User: The target is a YecA family protein: MNKGVLAQATVRASEALDAVYRAFEMPAPSRIEGCPCCIDTRGTDVLLATPLREISGMALWRYVSGAFLTVGDEQDFRYLLPRILDVSVSDPANANNPEIVLGKLSLAGWDSWPPHEKAVIEMFVGAWFELALASDLAEADEGWIGWDAESVLCGAARAGVQLDRWLLRLAAPDAAPVLANIRDRFPRKPSGFWEDVPCAFHAVRVFLDQGRA
The starting nanobody, numbered sequentially along its chain, is: QVQLVESGGGSVQAGGSLRLSCAASGQTFSISTMGWFRQAPGKEREGVAALNPSSGSTYYADSVKGRFTVSLDNAKNTVYLQMNSLKPEDTALYYCAARGWSLTLTSREERYAYWGQGTQVTVSA

Predicted complex (target, then binder):
Amino acid sequence: MNKGVLAQATVRASEALDAVYRAFEMPAPSRIEGCPCCIDTRGTDVLLATPLREISGMALWRYVSGAFLTVGDEQDFRYLLPRILDVSVSDPANANNPEIVLGKLSLAGWDSWPPHEKAVIEMFVGAWFELALASDLAEADEGWIGWDAESVLCGAARAGVQLDRWLLRLAAPDAAPVLANIRDRFPRKPSGFWEDVPCAFHAVRVFLDQGRA
Amino acid sequence: QVQLVESGGGSVQAGGSLRLSCAASGQTFSISTMGWFRQAPGKEREGVAALNPSSGSTYYADSVKGRFTVSLDNAKNTVYLQMNSLKPEDTALYYCAARGWSLTLTSREERYAYWGQGTQVTVSA
């Protein structure tokens, strides 16, 4: 058991998150718009009335799930993004999985954002993957390997992040139990959240099959 | 907030079967893992089986593989534990528990934020 590895990954994720908060520091918007038939004004009012670092995962649920579909625009998303990422790793009341959260980056058009902003987000997503990997390995104390690294991998693909380094990371000896678990259960065809990123799915499938010699 | 309610416990002779249910209510989208745990008198709580509601992936402790099956009814937000070929060693208080997407270092009790009240299973020789 290596609680030190999970603790180190937690610290690195927290440091990367602080960099995201600094890079995206901006005034709260005056309002958040949405489809009148679908918007929950009580939920969005709480987001603007609550200090950013105090907004709960429960309060963010409907905003995050509906962002760029029924609620919000790029400016309010950028304001909330540091907290959205924060609750995704730290708040047990968070209702949005990594695939949903990271998929919103693509919908926001983050590819065109300033290089510094992209860099701090990419650093955090990498730290999130390392945290998920460490958490999956720590779950072995219960008698099973967790599933969080696969979710973050899919989320990263949906954000348009290149997976090469992450697949290489899974090939490292210390990740062997997680890689074995993914290899045993990864679908033969794109399904669920992978359906939106078939090229990334194929790259993962090829990587997993190479290890079957 | 997620609430978990177990049912289906009881007494059975060795070789018998029981089906436990864990009904989830509230913000069930927050659940990344639903786990079954058990605690026999004088022993530490141990993991028995787990299911990822999103993917359907499952896990079983070695002591129950081939005898226990975990399944999900999405329409009812209910996870089941079908226990076949029960042994006296399976006698325990069975809990369902759920965790969200939080990845912080915790004990499995801390990592699992939501717990049911438990349901007793007693297997007589």

The structures and binding outcomes here are all predictions, with no measurements behind them.

Does the variant with binder tyrosine 112 to leucine show enhanced predicted affinity over the starting design?

Expert: No, predicted affinity is greatly diminished. Tyr112, in the binder's CDR3 loop, rests against the target's Trp144. With leucine there is no reliable binding pose, which suggests that the smaller, nonaromatic side chain cannot replace the ring. The starting design remains the running best.

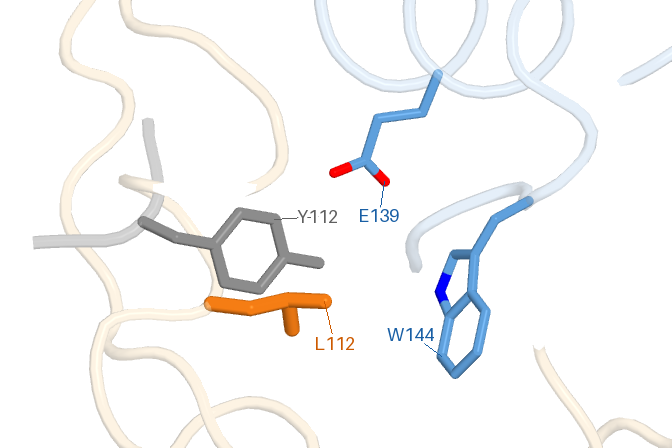
Binder tyrosine 112 (gray) to leucine (orange), with the target's Glu139 and Trp144 in blue. In every panel, a dashed line is a polar contact in that particular model; the text follows the consensus of the predictions, so the two can differ.

User: I'm deciding whether to order the tyrosine 112 to isoleucine variant. Is it expected to bind better or worse than the running best?

Expert: Worse; predicted binding drops. Isoleucine still reaches the target's Trp144, and the binder's Thr33 and Ala97 gain contact with that ring while Tyr59 loses it. Simply keeping a hydrophobic contact at position 112 seems insufficient.

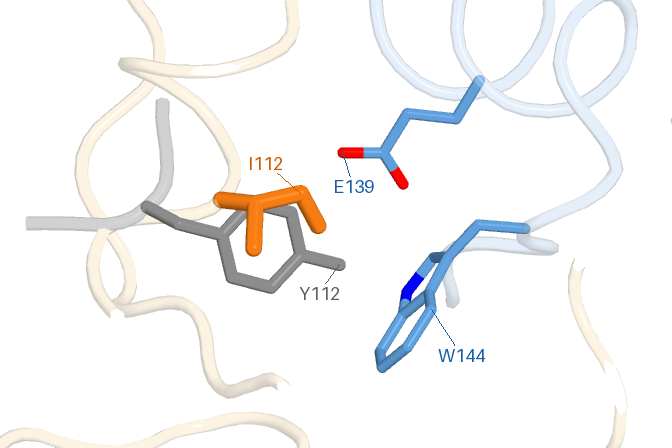
Tyrosine 112 to isoleucine, with the target's Glu139 and Trp144.

User: Identify the impact of tyrosine 112 to glutamine on modelled binding strength.

Expert: Modelled binding strength decreases sharply. Glutamine makes no lasting contact with the target's Trp144 or any other target residue, so a polar group alone appears a poor substitute for tyrosine. The binder's Thr33 picks up Trp144, while its Gln27 leaves the target's Met58.

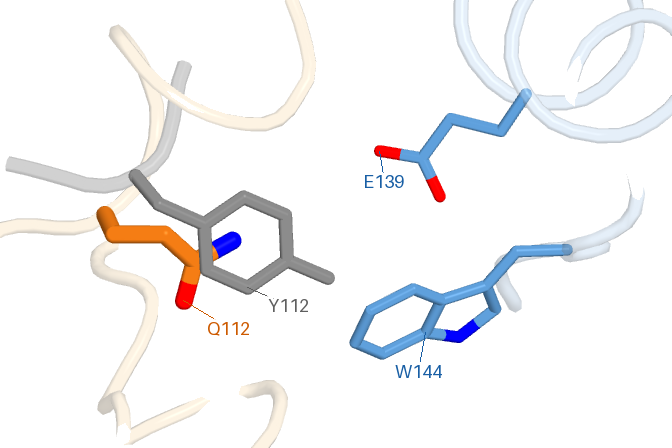
Tyrosine 112 to glutamine, with the target's Glu139 and Trp144.

User: Say whether alanine 113 to tyrosine hurts or helps predicted binding.

Expert: It is predicted to hurt badly. Ala113 in CDR3 has no steady partner, whereas tyrosine lies against the target's Pro92. However, the backbone hydrogen bond between binder Leu103 and target Val89 disappears, so the added bulk may unseat the loop.

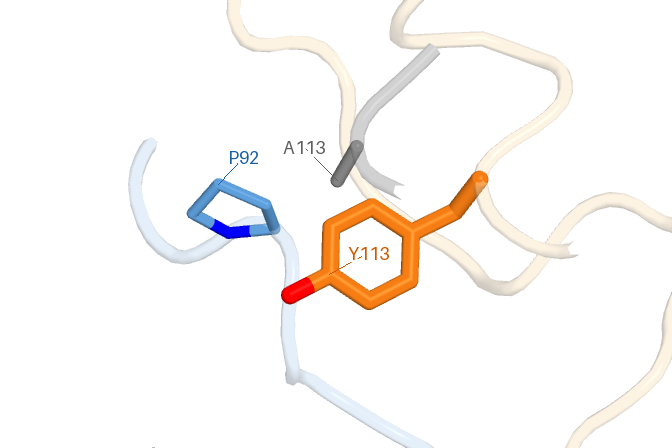
Alanine 113 to tyrosine, with the target's Pro92.

User: Is the arginine 111 to tyrosine variant modelled as a weaker or stronger partner for the target?

Expert: Weaker, by the prediction. Arg111 in CDR3 forms salt bridges with the target's Glu139 and Glu142, while neutral tyrosine only grazes its Pro92. The pose shifts, and binder Gly100 and Trp101 gain backbone hydrogen bonds to target Pro92 and Asn94. These apparently cannot offset the losses, which include binder Arg99's salt bridge to target Asp148.

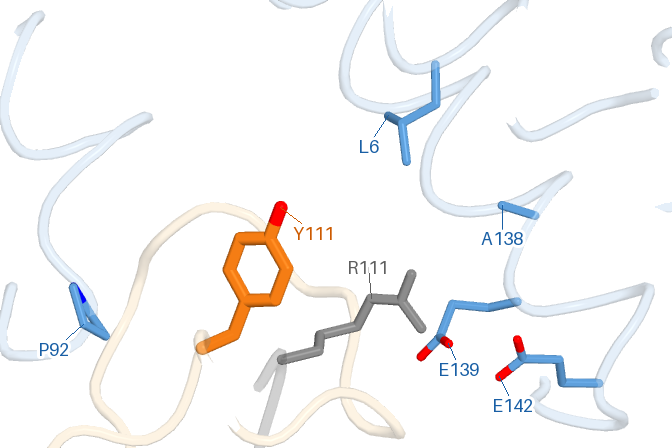
Arginine 111 to tyrosine, with the target's Pro92, Glu139 and Glu142.

User: Explain briefly how arginine 111 to methionine changes computed binding.

Expert: It severely erodes computed binding. Methionine is long but uncharged, and it merely brushes the target's Pro92. The binder shifts again, gaining some hydrogen bonds but pulling Phe37 and Asn52 off the target's Trp144 and Trp147. Both replacements suggest that pairing with the target's glutamates holds the pose.

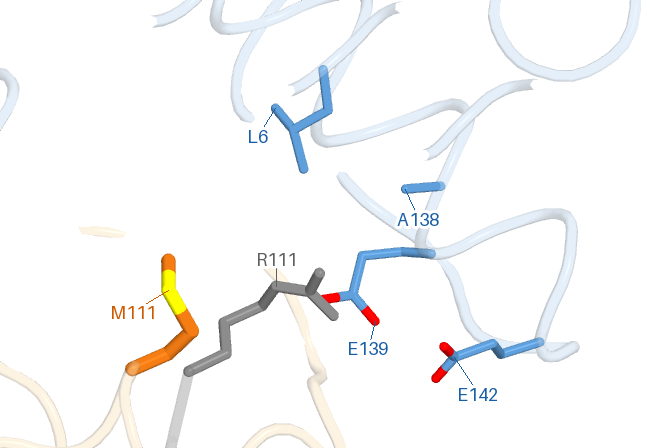
Arginine 111 to methionine, with the target's Leu6, Ala138, Glu139 and Glu142.

User: Does the serine 30 to glycine variant show enhanced predicted affinity over the running best?

Expert: No, predicted affinity is diminished. Ser30 in CDR1 lightly touches the target's Asn94 and Ala95, and glycine skims only Ala95. Binder Ser57 also loses contact with target Trp147. A more flexible loop could be responsible, though the contacts do not establish that.

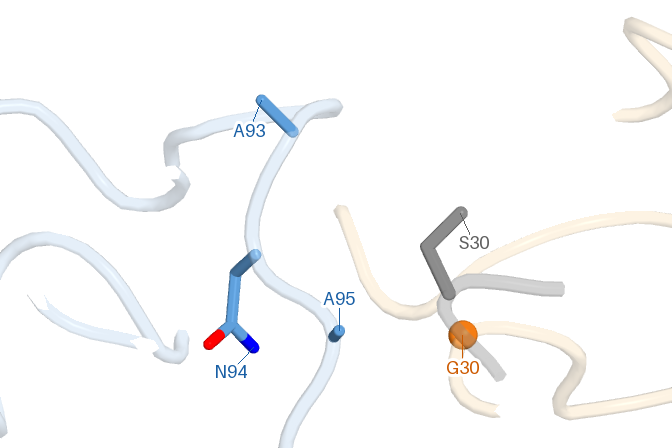
Serine 30 to glycine, with the target's Ala93, Asn94 and Ala95.

User: I'm considering the alanine 50 to methionine variant. Is it expected to bind better or worse than the running best?

Expert: Worse; expected binding drops. Either side chain at this CDR2 position meets the target's Trp144. Elsewhere, binder Trp101 gains contact with target Asn96, and binder Ser102 with target Ser90 and Asp91. These contacts do not explain the decline.

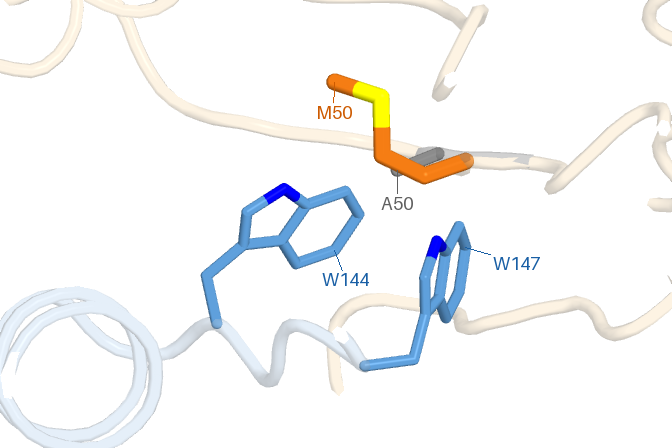
Alanine 50 to methionine, with the target's Trp144 and Trp147.

User: Identify the impact of phenylalanine 29 to valine on predicted binding strength.

Expert: Predicted binding strength is essentially unaffected. Phe29 in CDR1 sits against the target's Trp61, and valine keeps that contact while also meeting target Ala95. A smaller hydrophobic side chain seems adequate here, but the mutation is not carried forward.

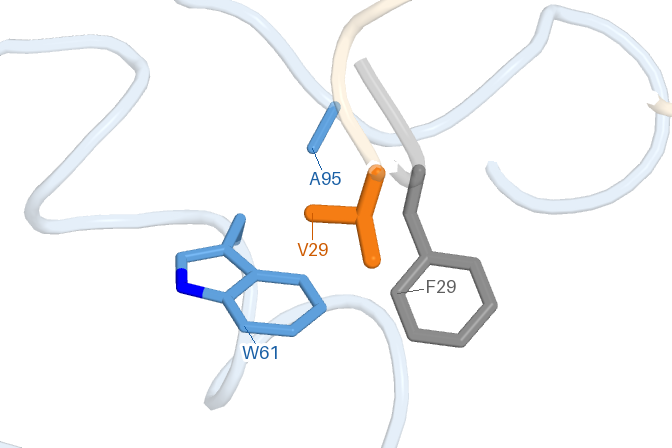
Phenylalanine 29 to valine, with the target's Trp61 and Ala95.

User: Say whether threonine 33 to valine hurts or helps modelled binding.

Expert: It probably hurts modelled binding. Valine swaps a hydroxyl for a methyl in CDR1 and retains contact with the target's Trp147. Binder Trp101 gains target Ala95 and Asn96, but binder Leu103 loses its backbone hydrogen bond to target Val89, which may matter more.

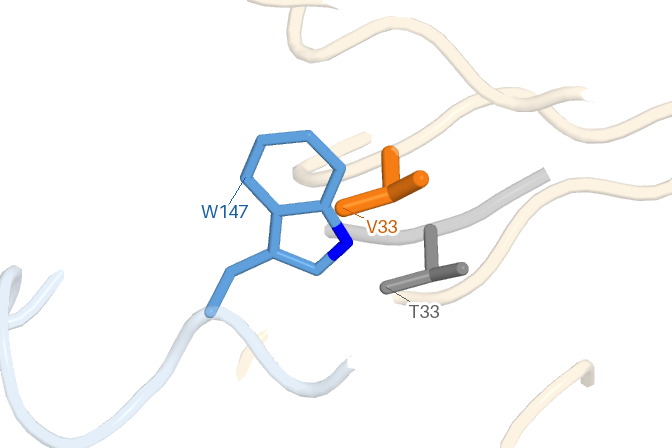
Threonine 33 to valine, with the target's Trp147.

User: Is the serine 102 to proline variant predicted to be a weaker or stronger partner?

Expert: Much weaker, it appears from the prediction. Ser102 in CDR3 skims the target's Val89, Ser90 and Pro92. Proline settles against Pro92, and contacts appear elsewhere too, so packing does not account for the result. Its constrained backbone and missing amide hydrogen may suit this loop poorly.

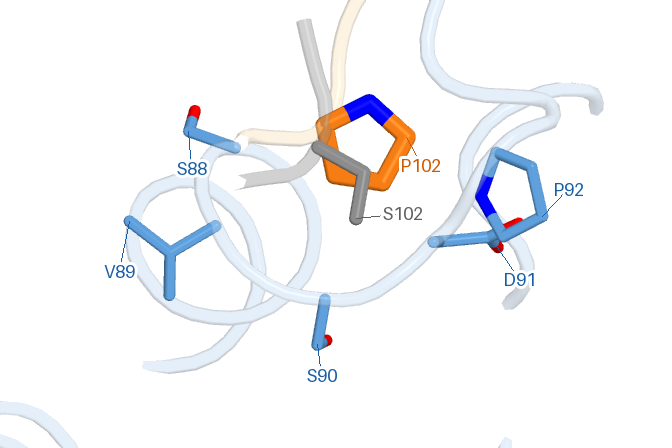
Serine 102 to proline, with the target's Ser88 through Pro92.

User: How does tyrosine 112 to arginine change computed binding?

Expert: It erodes computed binding heavily, leaving no dependable pose. Although the target has acidic residues nearby, a flexible, positively charged side chain apparently cannot stand in for tyrosine against its Trp144.

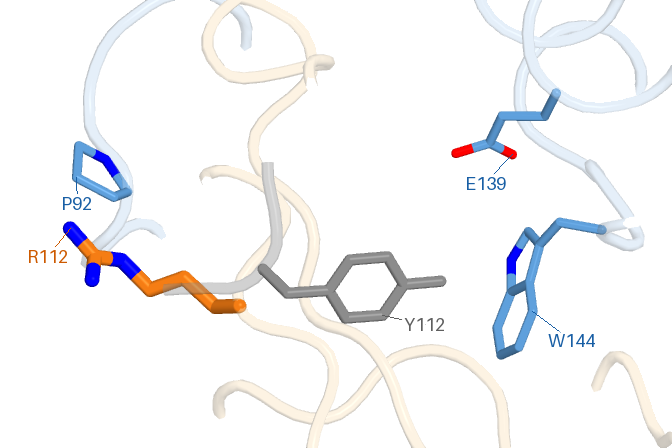
Tyrosine 112 to arginine, with the target's Pro92, Glu139 and Trp144.

User: Does the tyrosine 112 to glycine variant show enhanced predicted affinity over the running best?

Expert: No, predicted affinity is far lower. Glycine removes the whole side chain that meets the target's Trp144, and the binder cannot be placed with confidence. Together with the other replacements here, this points to a need for tyrosine's broad ring.

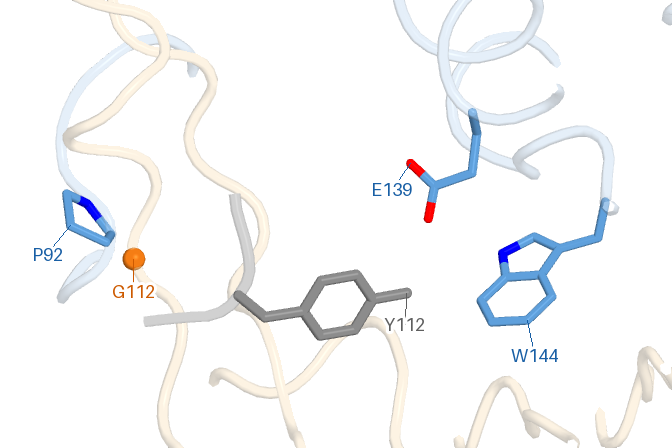
Tyrosine 112 to glycine, overlaid on the earlier design's pose, with the target's Pro92, Glu139 and Trp144.

User: I'm weighing an order of the threonine 58 to tyrosine variant. Is it expected to bind better or worse than the running best?

Expert: Worse; predicted binding drops. The backbone of Thr58 in CDR2 hydrogen-bonds to the target's Arg185. Tyrosine loses that bond and only grazes target Trp147. The backbone bond from binder Leu103 to target Val89 also goes, so the ring seems to cost hydrogen bonding for little return.

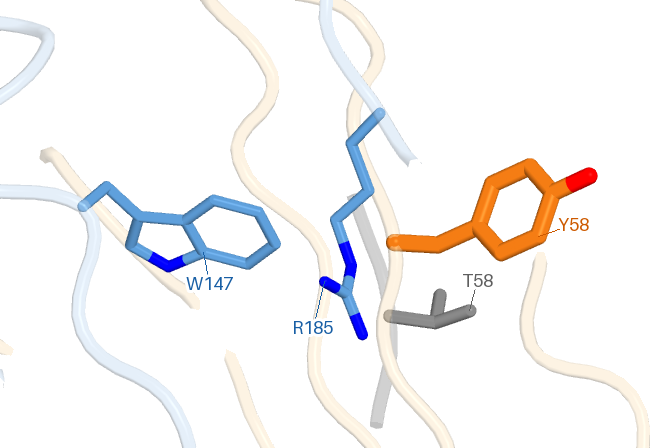
Threonine 58 to tyrosine, with the target's Trp147 and Arg185.

User: Identify the impact of arginine 99 to glycine on computed binding strength.

Expert: Computed binding strength decreases steeply. Arg99 in CDR3 forms salt bridges with the target's Glu139 and Asp148, and with glycine no trustworthy pose emerges. Losing the charge beside this acidic patch is a likely cause, perhaps compounded by a looser loop.

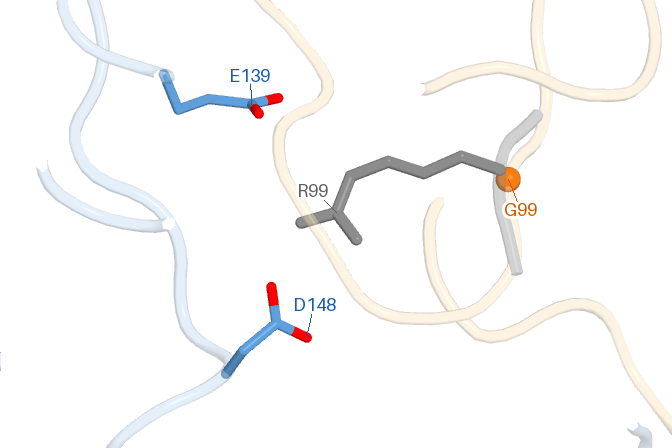
Arginine 99 to glycine, overlaid on the earlier design's pose, with the target's Glu139 and Asp148.

User: Say whether serine 102 to phenylalanine hurts or helps predicted binding.

Expert: It helps predicted binding. Where serine makes only glancing contact, phenylalanine lies against the target's Ser90, Asp91 and Pro92. The ring plausibly covers an underused surface without restricting the backbone as proline does. This variant becomes the running best.

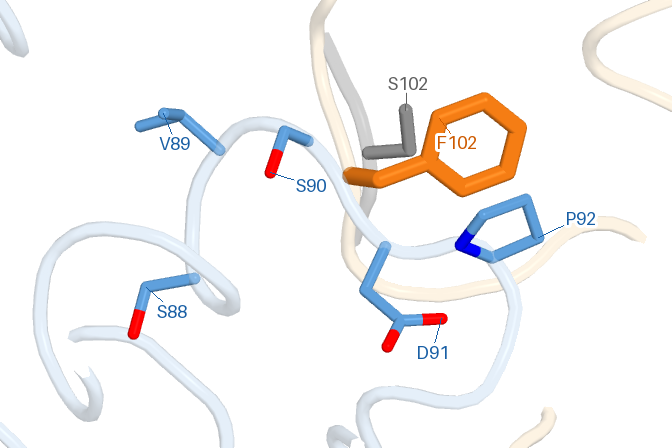
Serine 102 to phenylalanine, with the target's Ser88 through Pro92.

User: With Phe102 retained, is the tyrosine 59 to phenylalanine variant modelled as a weaker or stronger partner?

Expert: Stronger, as modelled. Before this mutation, Tyr59 in CDR2 hydrogen-bonds to the backbone of target Gly143 and contacts Trp144, Ile145 and Trp147. Phenylalanine keeps only Trp144 and Ile145, and binder Thr104 loses target Thr10. Those losses do not explain the gain, though a ring without a hydroxyl may cost less to bury. The mutation joins the running best.

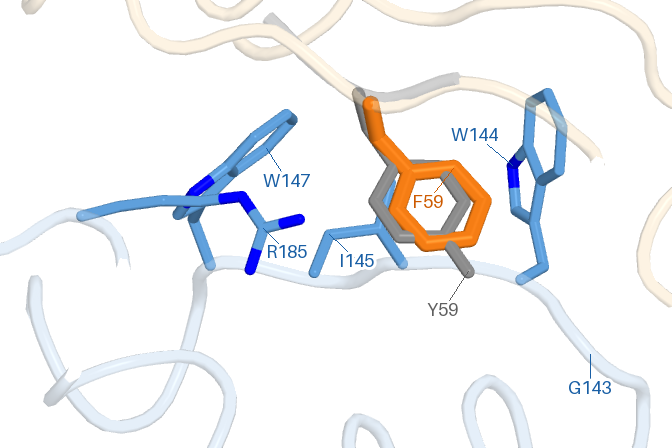
Tyrosine 59 to phenylalanine, with the target's Gly143, Trp144, Ile145 and Trp147.

User: Explain briefly how asparagine 52 to tryptophan changes predicted binding.

Expert: It greatly erodes predicted binding. Asn52 in CDR2 rests on the target's Trp147, and tryptophan additionally reaches Trp144 and Arg185. Binder Tyr112 gains a hydrogen bond to target Glu139, but binder Thr33, Ala50 and Ser57 all lose Trp147, suggesting that the large ring crowds them out. Asn52 stays.

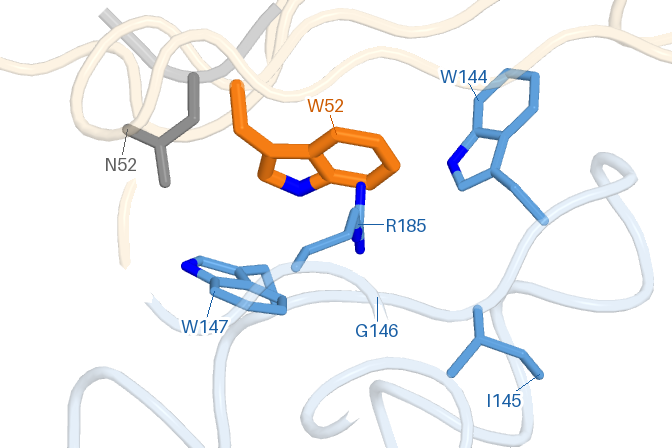
Asparagine 52 to tryptophan, with the target's Trp144 through Trp147 and Arg185.

User: Which design is best overall?

Expert: The one combining serine 102 to phenylalanine with tyrosine 59 to phenylalanine. It is predicted to bind far better than the starting design, and its interface is modelled with confidence.

Its sequence is: QVQLVESGGGSVQAGGSLRLSCAASGQTFSISTMGWFRQAPGKEREGVAALNPSSGSTFYADSVKGRFTVSLDNAKNTVYLQMNSLKPEDTALYYCAARGWFLTLTSREERYAYWGQGTQVTVSA

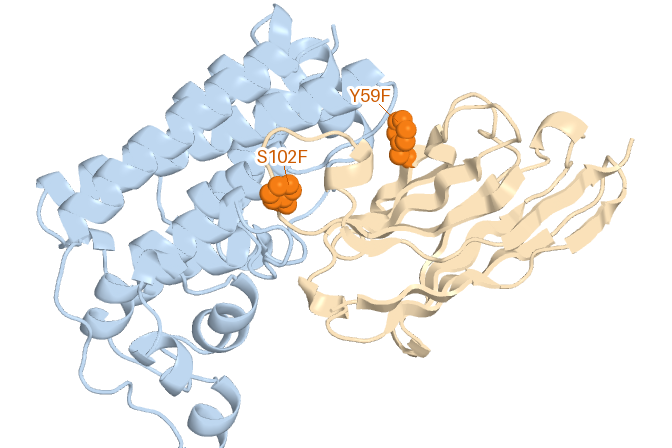
The final complex, with the target pale blue, the binder pale orange, and binder Phe59 and Phe102 as orange spheres.

User: What does this target want from a binder?

Expert: The predictions favor a close fit around the target's Trp144 and Trp147. In the final design, binder Phe37 and Phe59 lie against Trp144, and Tyr112 hydrogen-bonds to it. Trp147 is met by the binder's compact Thr33, Ala50, Asn52 and Ser57.

They also favor positive charge facing the acidic patch. Binder Arg99 pairs with target Asp148, Arg111 with Glu139 and Glu142, and the untested Arg108 with Glu142. Along the target's Ser90 to Pro92, the preferred partner is phenylalanine at binder position 102, next to the backbone hydrogen bond from Leu103 to target Val89. Binder position 29 accepts either phenylalanine or valine.

In the binder, the predictions argue against replacing Tyr112 with a nonaromatic residue, removing the charge at 99 or 111, adding bulk at 50, 52, 58 or 113, and placing proline at 102, glycine at 30 or, probably, valine at 33. Extra contacts alone are a poor guide, since several variants gain them while their predicted binding falls.